Editing a nanobody against a Bradyrhizobium response regulator

A glutamate, carried on a helix beside an isoleucine and one turn from a glutamine, is the most distinctive residue of the site examined here. The target is a response regulator transcription factor, possibly a single domain of it, from an unclassified Bradyrhizobium, and the binder is a 121-residue nanobody. Every structure is a prediction, and every outcome is computed from those structures rather than measured.

Target sequence: MQACDHIIIVDDDPSILKAVARLLRREGYKPVPFSSVTAFKANAELERAACVILDINLQDGSGIELRQYLNASRADVPVIFITGNEEPAVRQAALNAGCVALVSKPFSASELLVPIKKAVGA

Starting nanobody: QVQLQESGGGLVQAGGSLRLSCTYSGQASRIFLMGWFRQAPGKERETVATIFSGSGFQQYADAVKGRFTISRDNAKDTVYLEMNSLKPEDTAVYYCASFGFGPGGKVTANWGQGTQVTVSS

Folding the sequences together gives this model.
């Protein structure tokens, strides 16, 4: 019945959410998009998450801080950060919080899919 | 625009303690991360400790874990670095920096002038 088959994505850019969701469905994954930190915290089914994709720059918070939130309940969940042109110190903060990859915007399908497949063991 | 002012550096014997202060002003409401960084002569600047503005989550370099503590006092618009059990290899110029969301959602960094910490053996 249950499976860790959700790929959660949190990004306040609707174009990114739509594009990533389409890409994930084509690959046989179940995308679960959220447009904010608040929506994610209120609604995410973390027990079903095989991977969480987090934009660092969110309108209502930092994706890096959201990784810390996950450490309280799902420290084991693979996280991929999506990042703009970030300062080295911010990139280091993301790495220290724990992630499988940092993916720079703009990104190709393979730049996102390769780390996802690695994270979920496919 | 964020303005940063460090203080508290100086000369100290190995095993000693110092407390660095960084006062910030300006458009601080967009800051999401502040931190302390250091640069020894001939070396690259490295992260020492960071603190997130929202959660207060702290991160430390391995070399300083258990010896240094970063903290924030919002009433005084100040970030501190409490440095204990100091070693000669901690000798460096220490910088405070803030990271905020700028125009177009880009991260903007602001750096202080630096304060010298010298640890004698």
């Amino acid at each position: 019945m249950q499976a860790c088959d959700h790929i959660i994505i949190v990004d306040d850019d609707p174009s990114i959410l739509k594009a990533v969701a389409r890409l994930l469905r084509r690959e046989g994954y179940k995308p679960v998009p959220f447009s904010s930190v608040t929506a994610f915290k209120a609604n995410a089914e973390l027990e079903r998450a095989a991977c969480v994709i987090l934009d660092i720059n969110l309108q209502d918070g930092s994706g890096i801080e959201l990784r810390q939130y996950l450490n309280a309940s799902r420290a084991d969940v693979p996280v991929i950060f999506i990042t703009g042109n970030e300062e080295p110190a911010v990139r280091q903060a993301a790495l220290n919080a724990g992630c499988v990859a940092l993916v720079s915007k703009p990104f190709s399908a393979s730049e996102l899919l390769v780390p996802i497949k690695k994270a979920v063991g496919a | 625009q964020v303005q940063l002012q460090e203080s508290g550096g100086g000369l100290v014997q190995a095993g000693g303690s110092l407390r660095l202060s960084c006062t910030y002003s300006g458009q601080a409401s967009r800051i999401f991360l502040m931190g302390w960084f250091r640069q020894a002569p001939g070396k690259e600047r490295e992260t020492v400790a960071t603190i997130f503005s929202g959660s207060g989550f702290q991160q430390y370099a391995d070399a300083v874990k258990g010896r240094f503590t970063i903290s924030r006092d919002n009433a005084k618009d100040t970030v501190y670095l409490e440095m204990n059990s100091l070693k000669p290899e901690d000798t460096a110029v220490y910088y405070c920096a803030s990271f905020g969301f700028g125009p177009g959602g880009k991260v903007t960094a602001n750096w202080g002038q630096g304060t010298q910490v010298t640890v004698s053996s």

Numbering is sequential along each chain and follows no antibody scheme. Each round edits the incumbent, the best design so far. At the outset this is the starting nanobody, which the model cannot place reliably on the target.

Round 1 combines p.Leu33Tyr in CDR1 with p.Ser55Asp in CDR2, and predicted affinity falls. Neither design has a dependable binding pose, so contacts cannot explain the difference. Both edits are dropped.

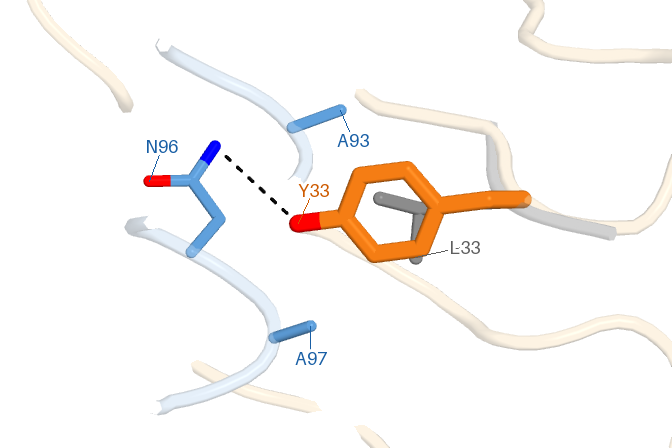
The p.Leu33Tyr edit near target Ala93, Asn96 and Ala97, with the old binder laid onto the new pose, the old side chain gray, the new one orange and target residues blue. Each close-up shows one of several predicted models, with close polar atoms joined by dashes; only those that persist from model to model count as bonds in the text.

Round 2 makes p.Phe52Leu in CDR2, and the modelled interaction gets much stronger. A well-defined pose appears, with binder Leu52 resting against target Ile64 and Glu65. Leucine stays hydrophobic but is smaller and more flexible than phenylalanine, which probably suits the space beside this helix. This design becomes the incumbent.

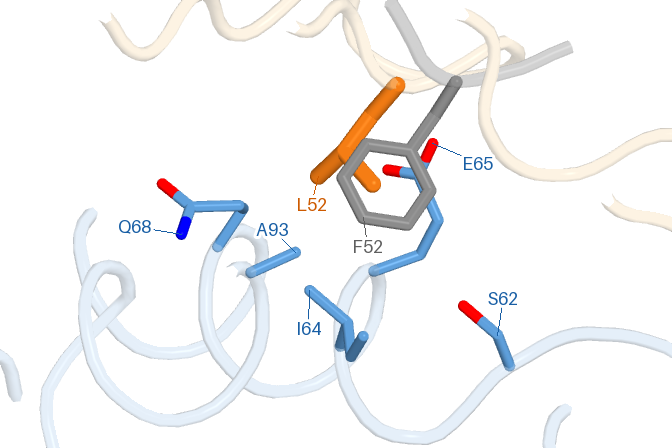
The p.Phe52Leu edit with target Ser62, Ile64, Glu65, Gln68 and Ala93.

With p.Phe32Val in CDR1, the round 3 design is predicted to bind far more weakly. Binder Phe32 lies against target Ser62 and Val90, whereas valine only grazes Ser62 and Glu65 and seems too short to reach Val90. A new hydrogen bond from binder Gln59 to target Asn96 does not compensate, and Phe32 stays.

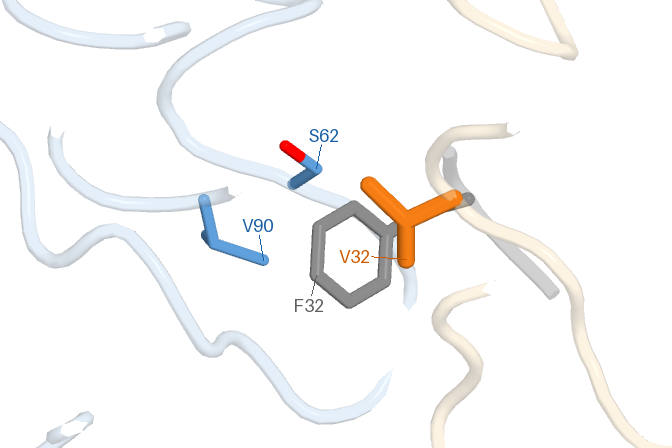
The p.Phe32Val edit with target Ser62 and Val90.

Round 4 pairs p.Gly54Leu in CDR2 with p.Val107Thr in CDR3, and predicted affinity rises. Binder Leu54 keeps the glycine's backbone hydrogen bond to target Glu65 and adds side-chain contact with it. Binder Thr107 trades the valine's contact with target Asn85 and Glu87 for a hydrogen bond to Asn57, a natural role for a hydroxyl among polar loops. The backbone of binder Ser53 now also bonds to Glu65, and binder Phe101 meets target Gly61. Either edit could be responsible, and both carry forward.

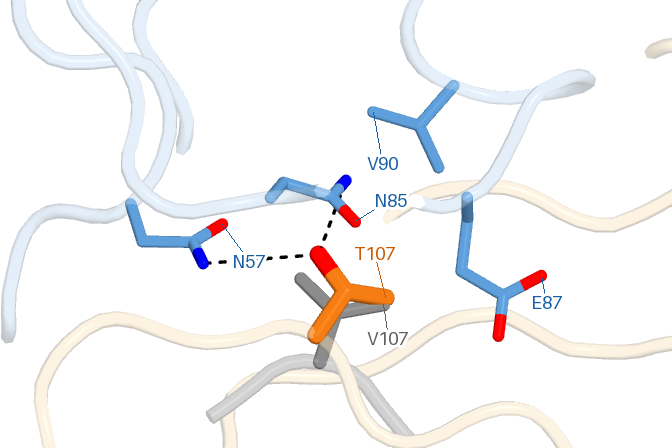
The p.Val107Thr edit with target Asn57, Asn85, Glu87 and Val90.

Round 5 introduces p.Phe99Pro in CDR3, giving a design that is far less likely to bind, by the model. Binder Phe99 covers target Glu87, Ala89 and Val90, and with proline no reliable pose remains. Proline lacks the ring's reach over this largely nonpolar patch and may also distort the loop. The edit is rejected.

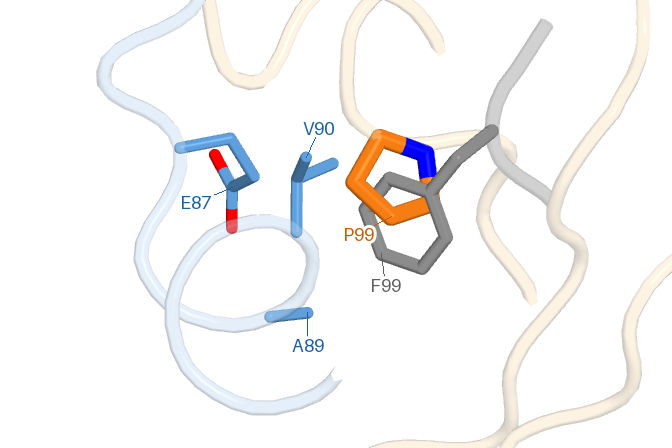
The p.Phe99Pro edit with target Glu87, Ala89 and Val90.

In round 6, p.Phe99Trp and p.Phe101Leu, both in CDR3, make the modelled interaction much weaker. The pose becomes uncertain, where the incumbent has Phe99 on its patch and Phe101 against target Asn57, Gly61 and Ser62. Tryptophan may be too bulky, but its effect cannot be separated from the leucine's. Neither is kept.

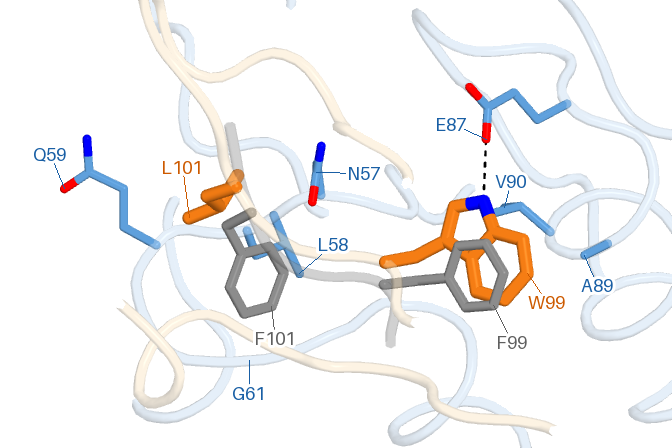
The p.Phe99Trp and p.Phe101Leu edits with target Asn57, Leu58, Gln59, Gly61, Glu87, Ala89 and Val90.

Round 7 applies p.Leu52Thr and p.Phe57Gln in CDR2, and predicted affinity falls sharply. In the incumbent, Leu52 touches target Ile64, Glu65 and Gln68, and Phe57 leans on Gln68. The variant cannot be placed with confidence, perhaps because the polar replacements remove nonpolar cover from this helix. The incumbent stands.

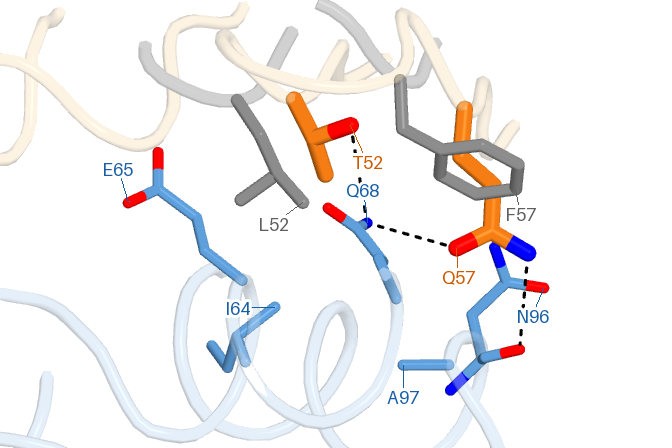
The p.Leu52Thr and p.Phe57Gln edits with target Ile64, Glu65, Gln68, Asn96 and Ala97.

Round 8 tests p.Leu52Trp with p.Phe101Leu, and the result is expected to be a far weaker binder. No trustworthy pose survives to show either residue's contacts. Crowding beside target Ile64 would fit the earlier result with phenylalanine at binder position 52, although p.Phe101Leu, shared with round 6, could also be responsible. Both are discarded.

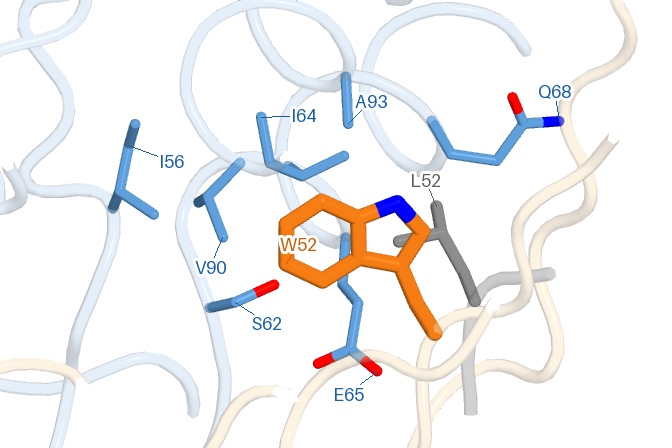
The p.Leu52Trp edit with target Ile56, Ser62, Ile64, Glu65, Gln68, Val90 and Ala93.

Round 9 brings together p.Phe32Leu, p.Ser55Gly and p.Phe99Tyr, and the design is predicted to bind much more weakly. It has no settled pose. The edits alter both rings that touch target Val90 and remove the hydroxyl of binder Ser55, which joins its own backbone in hydrogen bonding to target Glu65. No single cause can be assigned, and none of the edits is retained.

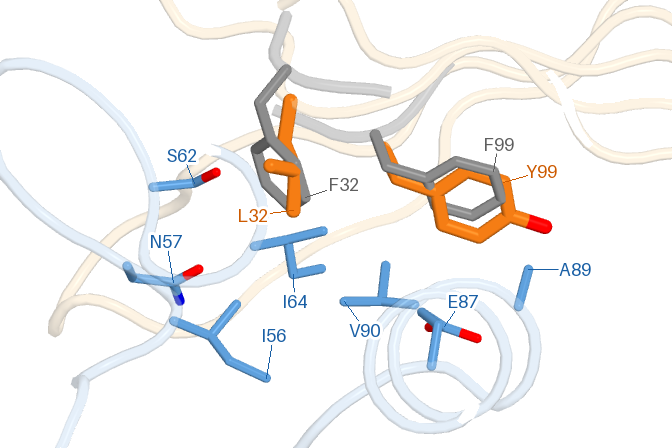
The p.Phe32Leu and p.Phe99Tyr edits with target Ile56, Asn57, Ser62, Ile64, Glu87, Ala89 and Val90.

After p.Phe57Pro in round 10, the modelled interaction is much weaker. Proline still touches target Gln68, but the backbone hydrogen bonds from binder Ser53, Leu54 and Ser55 to target Glu65 all disappear. Its constrained backbone probably reshapes CDR2, so the damage shows up at neighbouring residues. The incumbent is unchanged.

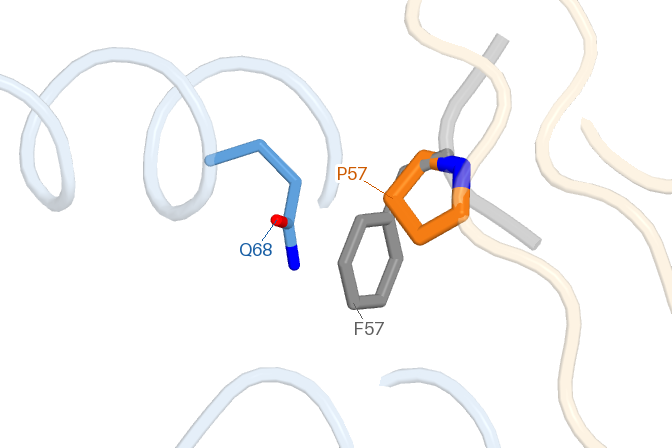
The p.Phe57Pro edit with target Gln68.

Round 11 joins p.Arg30Ala in CDR1 to p.Phe101Thr, and the design is predicted to bind more tightly. Binder position 30 has no persistent target contact before or after. Binder Thr101 gives up the ring's contact with target Gly61 and Ser62 but stays against Asn57 and hydrogen bonds to it. Binder Phe32 gains contact with target Ile56, while Leu52 leaves target Gln68 and binder Gly105 loses its backbone bond to Asn57. Pairing a hydroxyl with that amide is a plausible source of the gain, though it is not tested alone. Both edits enter the incumbent.

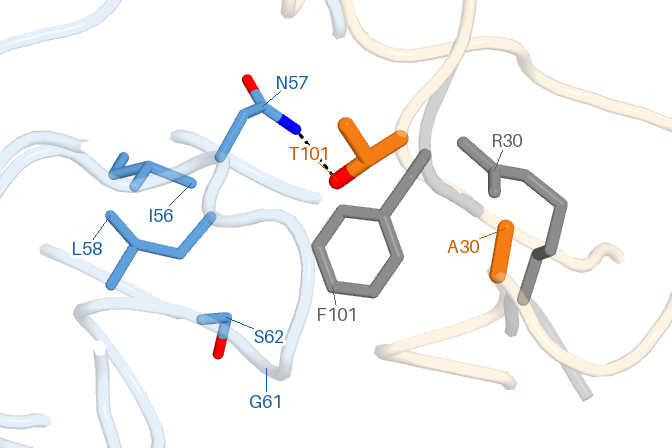
The p.Arg30Ala and p.Phe101Thr edits with target Ile56, Asn57, Leu58, Gly61 and Ser62.

Round 12 combines p.Leu52Ser with p.Lys106Leu in CDR3, and predicted affinity drops steeply. Binder Ser52 hydrogen bonds to target Gln68 in place of the leucine's contact with Ile64 and Glu65. Binder Ser55 also switches to Gln68, and both it and Ser53 lose their bonds to Glu65. Binder position 106 only brushes the target either way, so a shifted CDR2 is the likelier explanation. The pair is rejected.

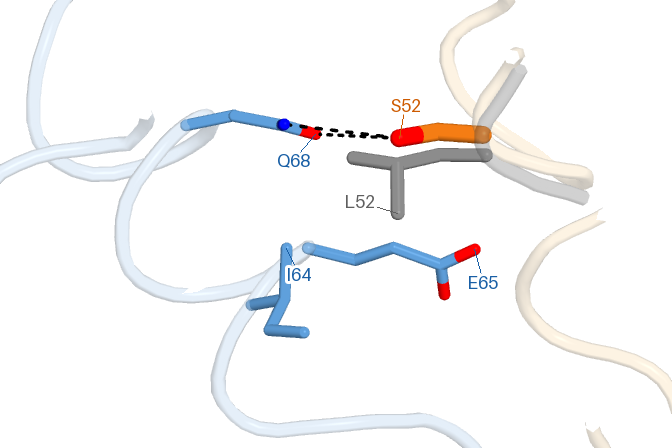
The p.Leu52Ser edit with target Ile64, Glu65 and Gln68.

Round 13, with p.Phe99Leu and p.Gly105Gln in CDR3, yields a design expected to be a much weaker binder. Binder Leu99 keeps target Ala89 and Val90 but misses Glu87, and binder Leu33 loses Val90 and Ala93. Binder Gln105 bonds to target Asp12, where glycine only skimmed Asn57, and binder Thr107 gains Val90. These additions apparently cannot offset the disturbed nonpolar cluster, and neither edit stays.

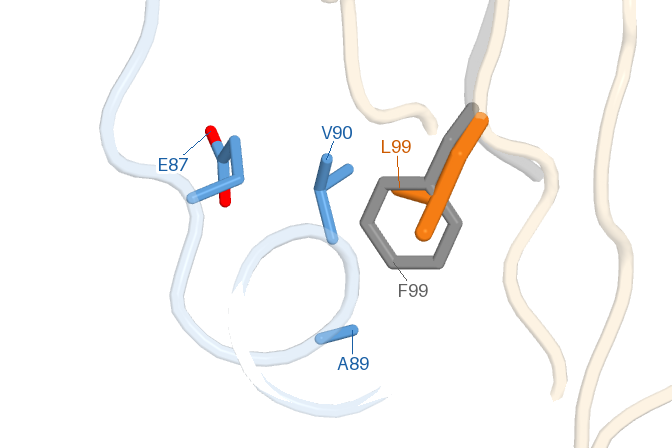
The p.Phe99Leu edit with target Glu87, Ala89 and Val90.

Round 14 makes p.Ala28Thr in CDR1, p.Phe57Val in CDR2 and p.Gly102Ser in CDR3, and the modelled interaction gets stronger. Binder position 28 still has no lasting contact. Binder Val57 keeps the ring's contact with target Gln68, and binder Leu52 and Ser55 now touch that residue too, perhaps because valine leaves more room. Binder Ser102, unlike the glycine, forms a backbone hydrogen bond to target Gln59, as does binder Pro103. The binder's own Gln59 loses a bond to the backbone of target Ala93. Credit cannot be divided among the edits, and all carry forward.

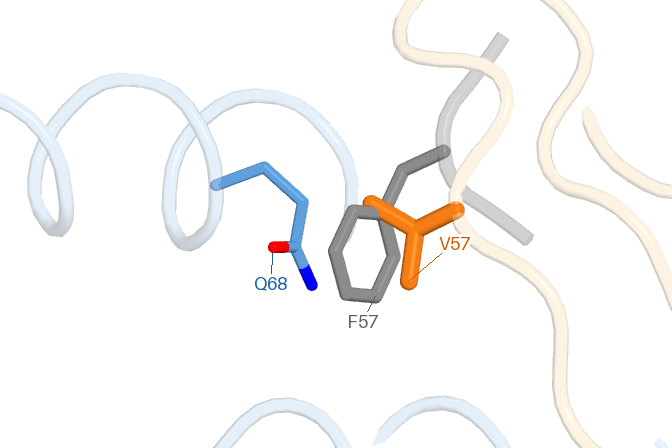
The p.Phe57Val edit with target Gln68.

With p.Leu52Thr and p.Ser55Gly in round 15, binding becomes far less likely, by the model. Binder Thr52 touches and hydrogen bonds to target Gln68 but loses Ile64 and Glu65. Binder Gly55 only grazes Gln68, and the bonds from binder positions 53 to 55 to Glu65 vanish, along with that from Thr101 to target Asn57. New contacts with target Ile64, Glu86 and Gln92 arise elsewhere, suggesting that the binder slips once its hold on Glu65 goes. The incumbent remains.

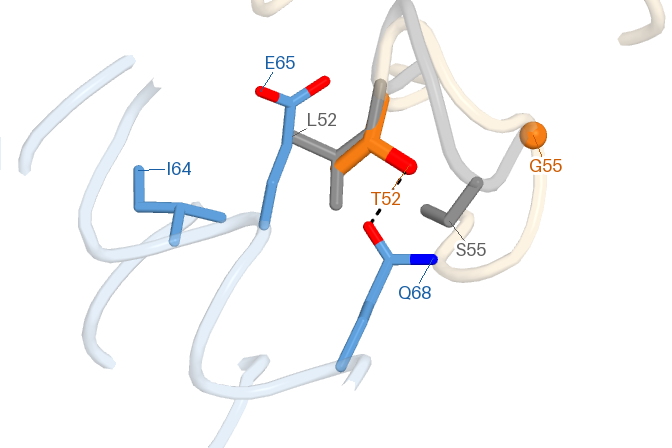
The p.Leu52Thr and p.Ser55Gly edits with target Ile64, Glu65 and Gln68.

Round 16 pairs p.Phe32Leu with p.Leu54Glu, and predicted affinity falls. Binder Leu32 preserves the contacts with target Ser62 and Val90. Binder Glu54 retains its backbone bond and contact with target Glu65 but brings a like charge close to it, which probably costs through repulsion. Binder Thr101 also loses its bond to target Asn57, and Ser102 and Pro103 lose theirs to target Gln59. Neither edit is adopted.

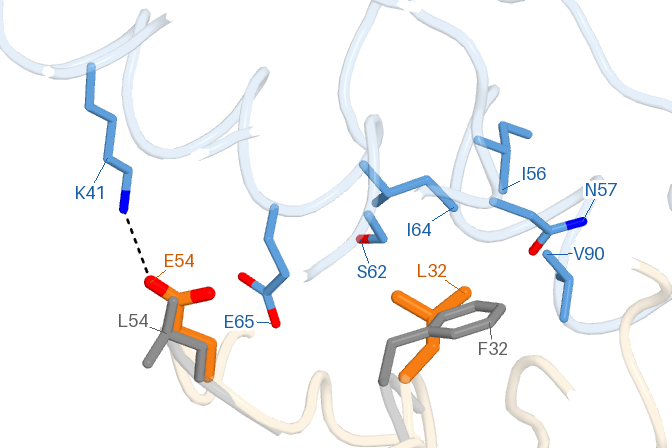
The p.Phe32Leu and p.Leu54Glu edits with target Lys41, Ile56, Asn57, Ser62, Ile64, Glu65 and Val90.

Round 17 applies p.Leu33Phe, p.Val57Thr and p.Phe99His, and the design is predicted to bind far more weakly. In the incumbent, Leu33 sits against target Ala89, Val90 and Ala93, sharing a patch with Phe99, while Val57 meets target Gln68. The variant has no dependable pose. Added bulk and polarity on that shared patch may be the cause, but no edit is isolated, and all are dropped.

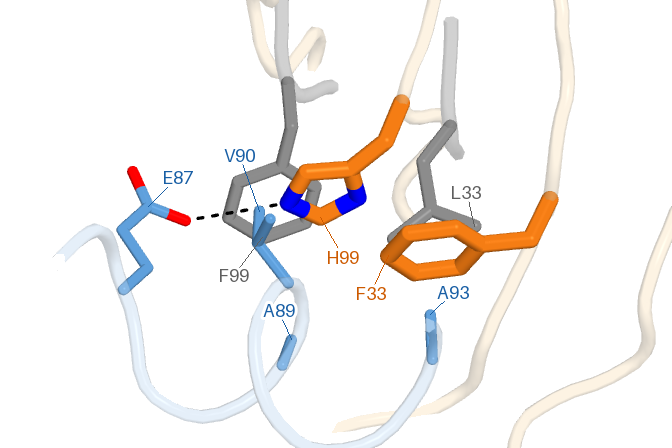
The p.Leu33Phe and p.Phe99His edits with target Glu87, Ala89, Val90 and Ala93.

The best design overall comes from round 14. It carries p.Ala28Thr, p.Arg30Ala, p.Phe52Leu, p.Gly54Leu, p.Phe57Val, p.Phe101Thr, p.Gly102Ser and p.Val107Thr, has a confidently modelled interface, and is predicted to bind far more tightly than the start.

Final nanobody: QVQLQESGGGLVQAGGSLRLSCTYSGQTSAIFLMGWFRQAPGKERETVATILSLSGVQQYADAVKGRFTISRDNAKDTVYLEMNSLKPEDTAVYYCASFGTSPGGKTTANWGQGTQVTVSS

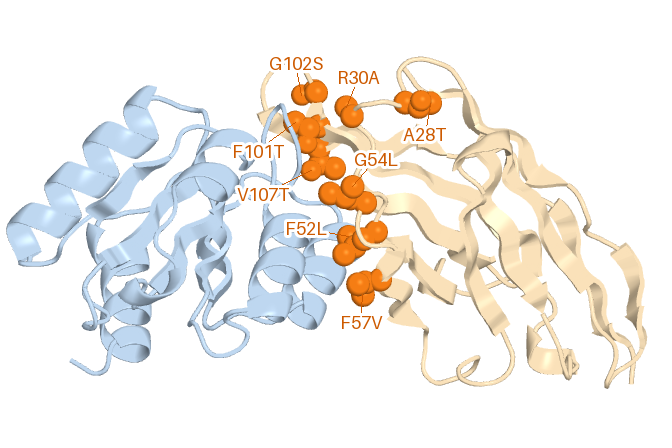
The final complex, with the target pale blue, the binder pale orange and the side chains that differ from the start as orange spheres.

The predictions favor a CDR2 that wraps target Glu65 in hydrogen bonds from the backbone of binder residues 53 to 55 and the Ser55 hydroxyl. Leucine at binder position 52 covers target Ile64, Glu65 and Gln68, supported by Leu54 and Val57. Around target Ala89, Val90 and Ala93, they favor nonpolar side chains: binder Phe32, Leu33 and Phe99, with framework Phe37 alongside. The polar rim suits small hydroxyl residues and backbone bonds, with binder Thr101 and Thr107 at target Asn57, Thr107 also at Asn85, and Ser102 and Pro103 at target Gln59. Binder Gln59 adds a bond to target Asn96.

The predictions disfavor proline at binder position 57 or 99, valine at 32 and phenylalanine at 52. On the less direct evidence of combined edits, they also argue against tryptophan or small polar residues at binder position 52, glycine at 55, any tested replacement of Phe99, and a negative charge beside target Glu65. New hydrogen bonds elsewhere do not make up for losing the hold on Glu65 or the nonpolar cover around Val90.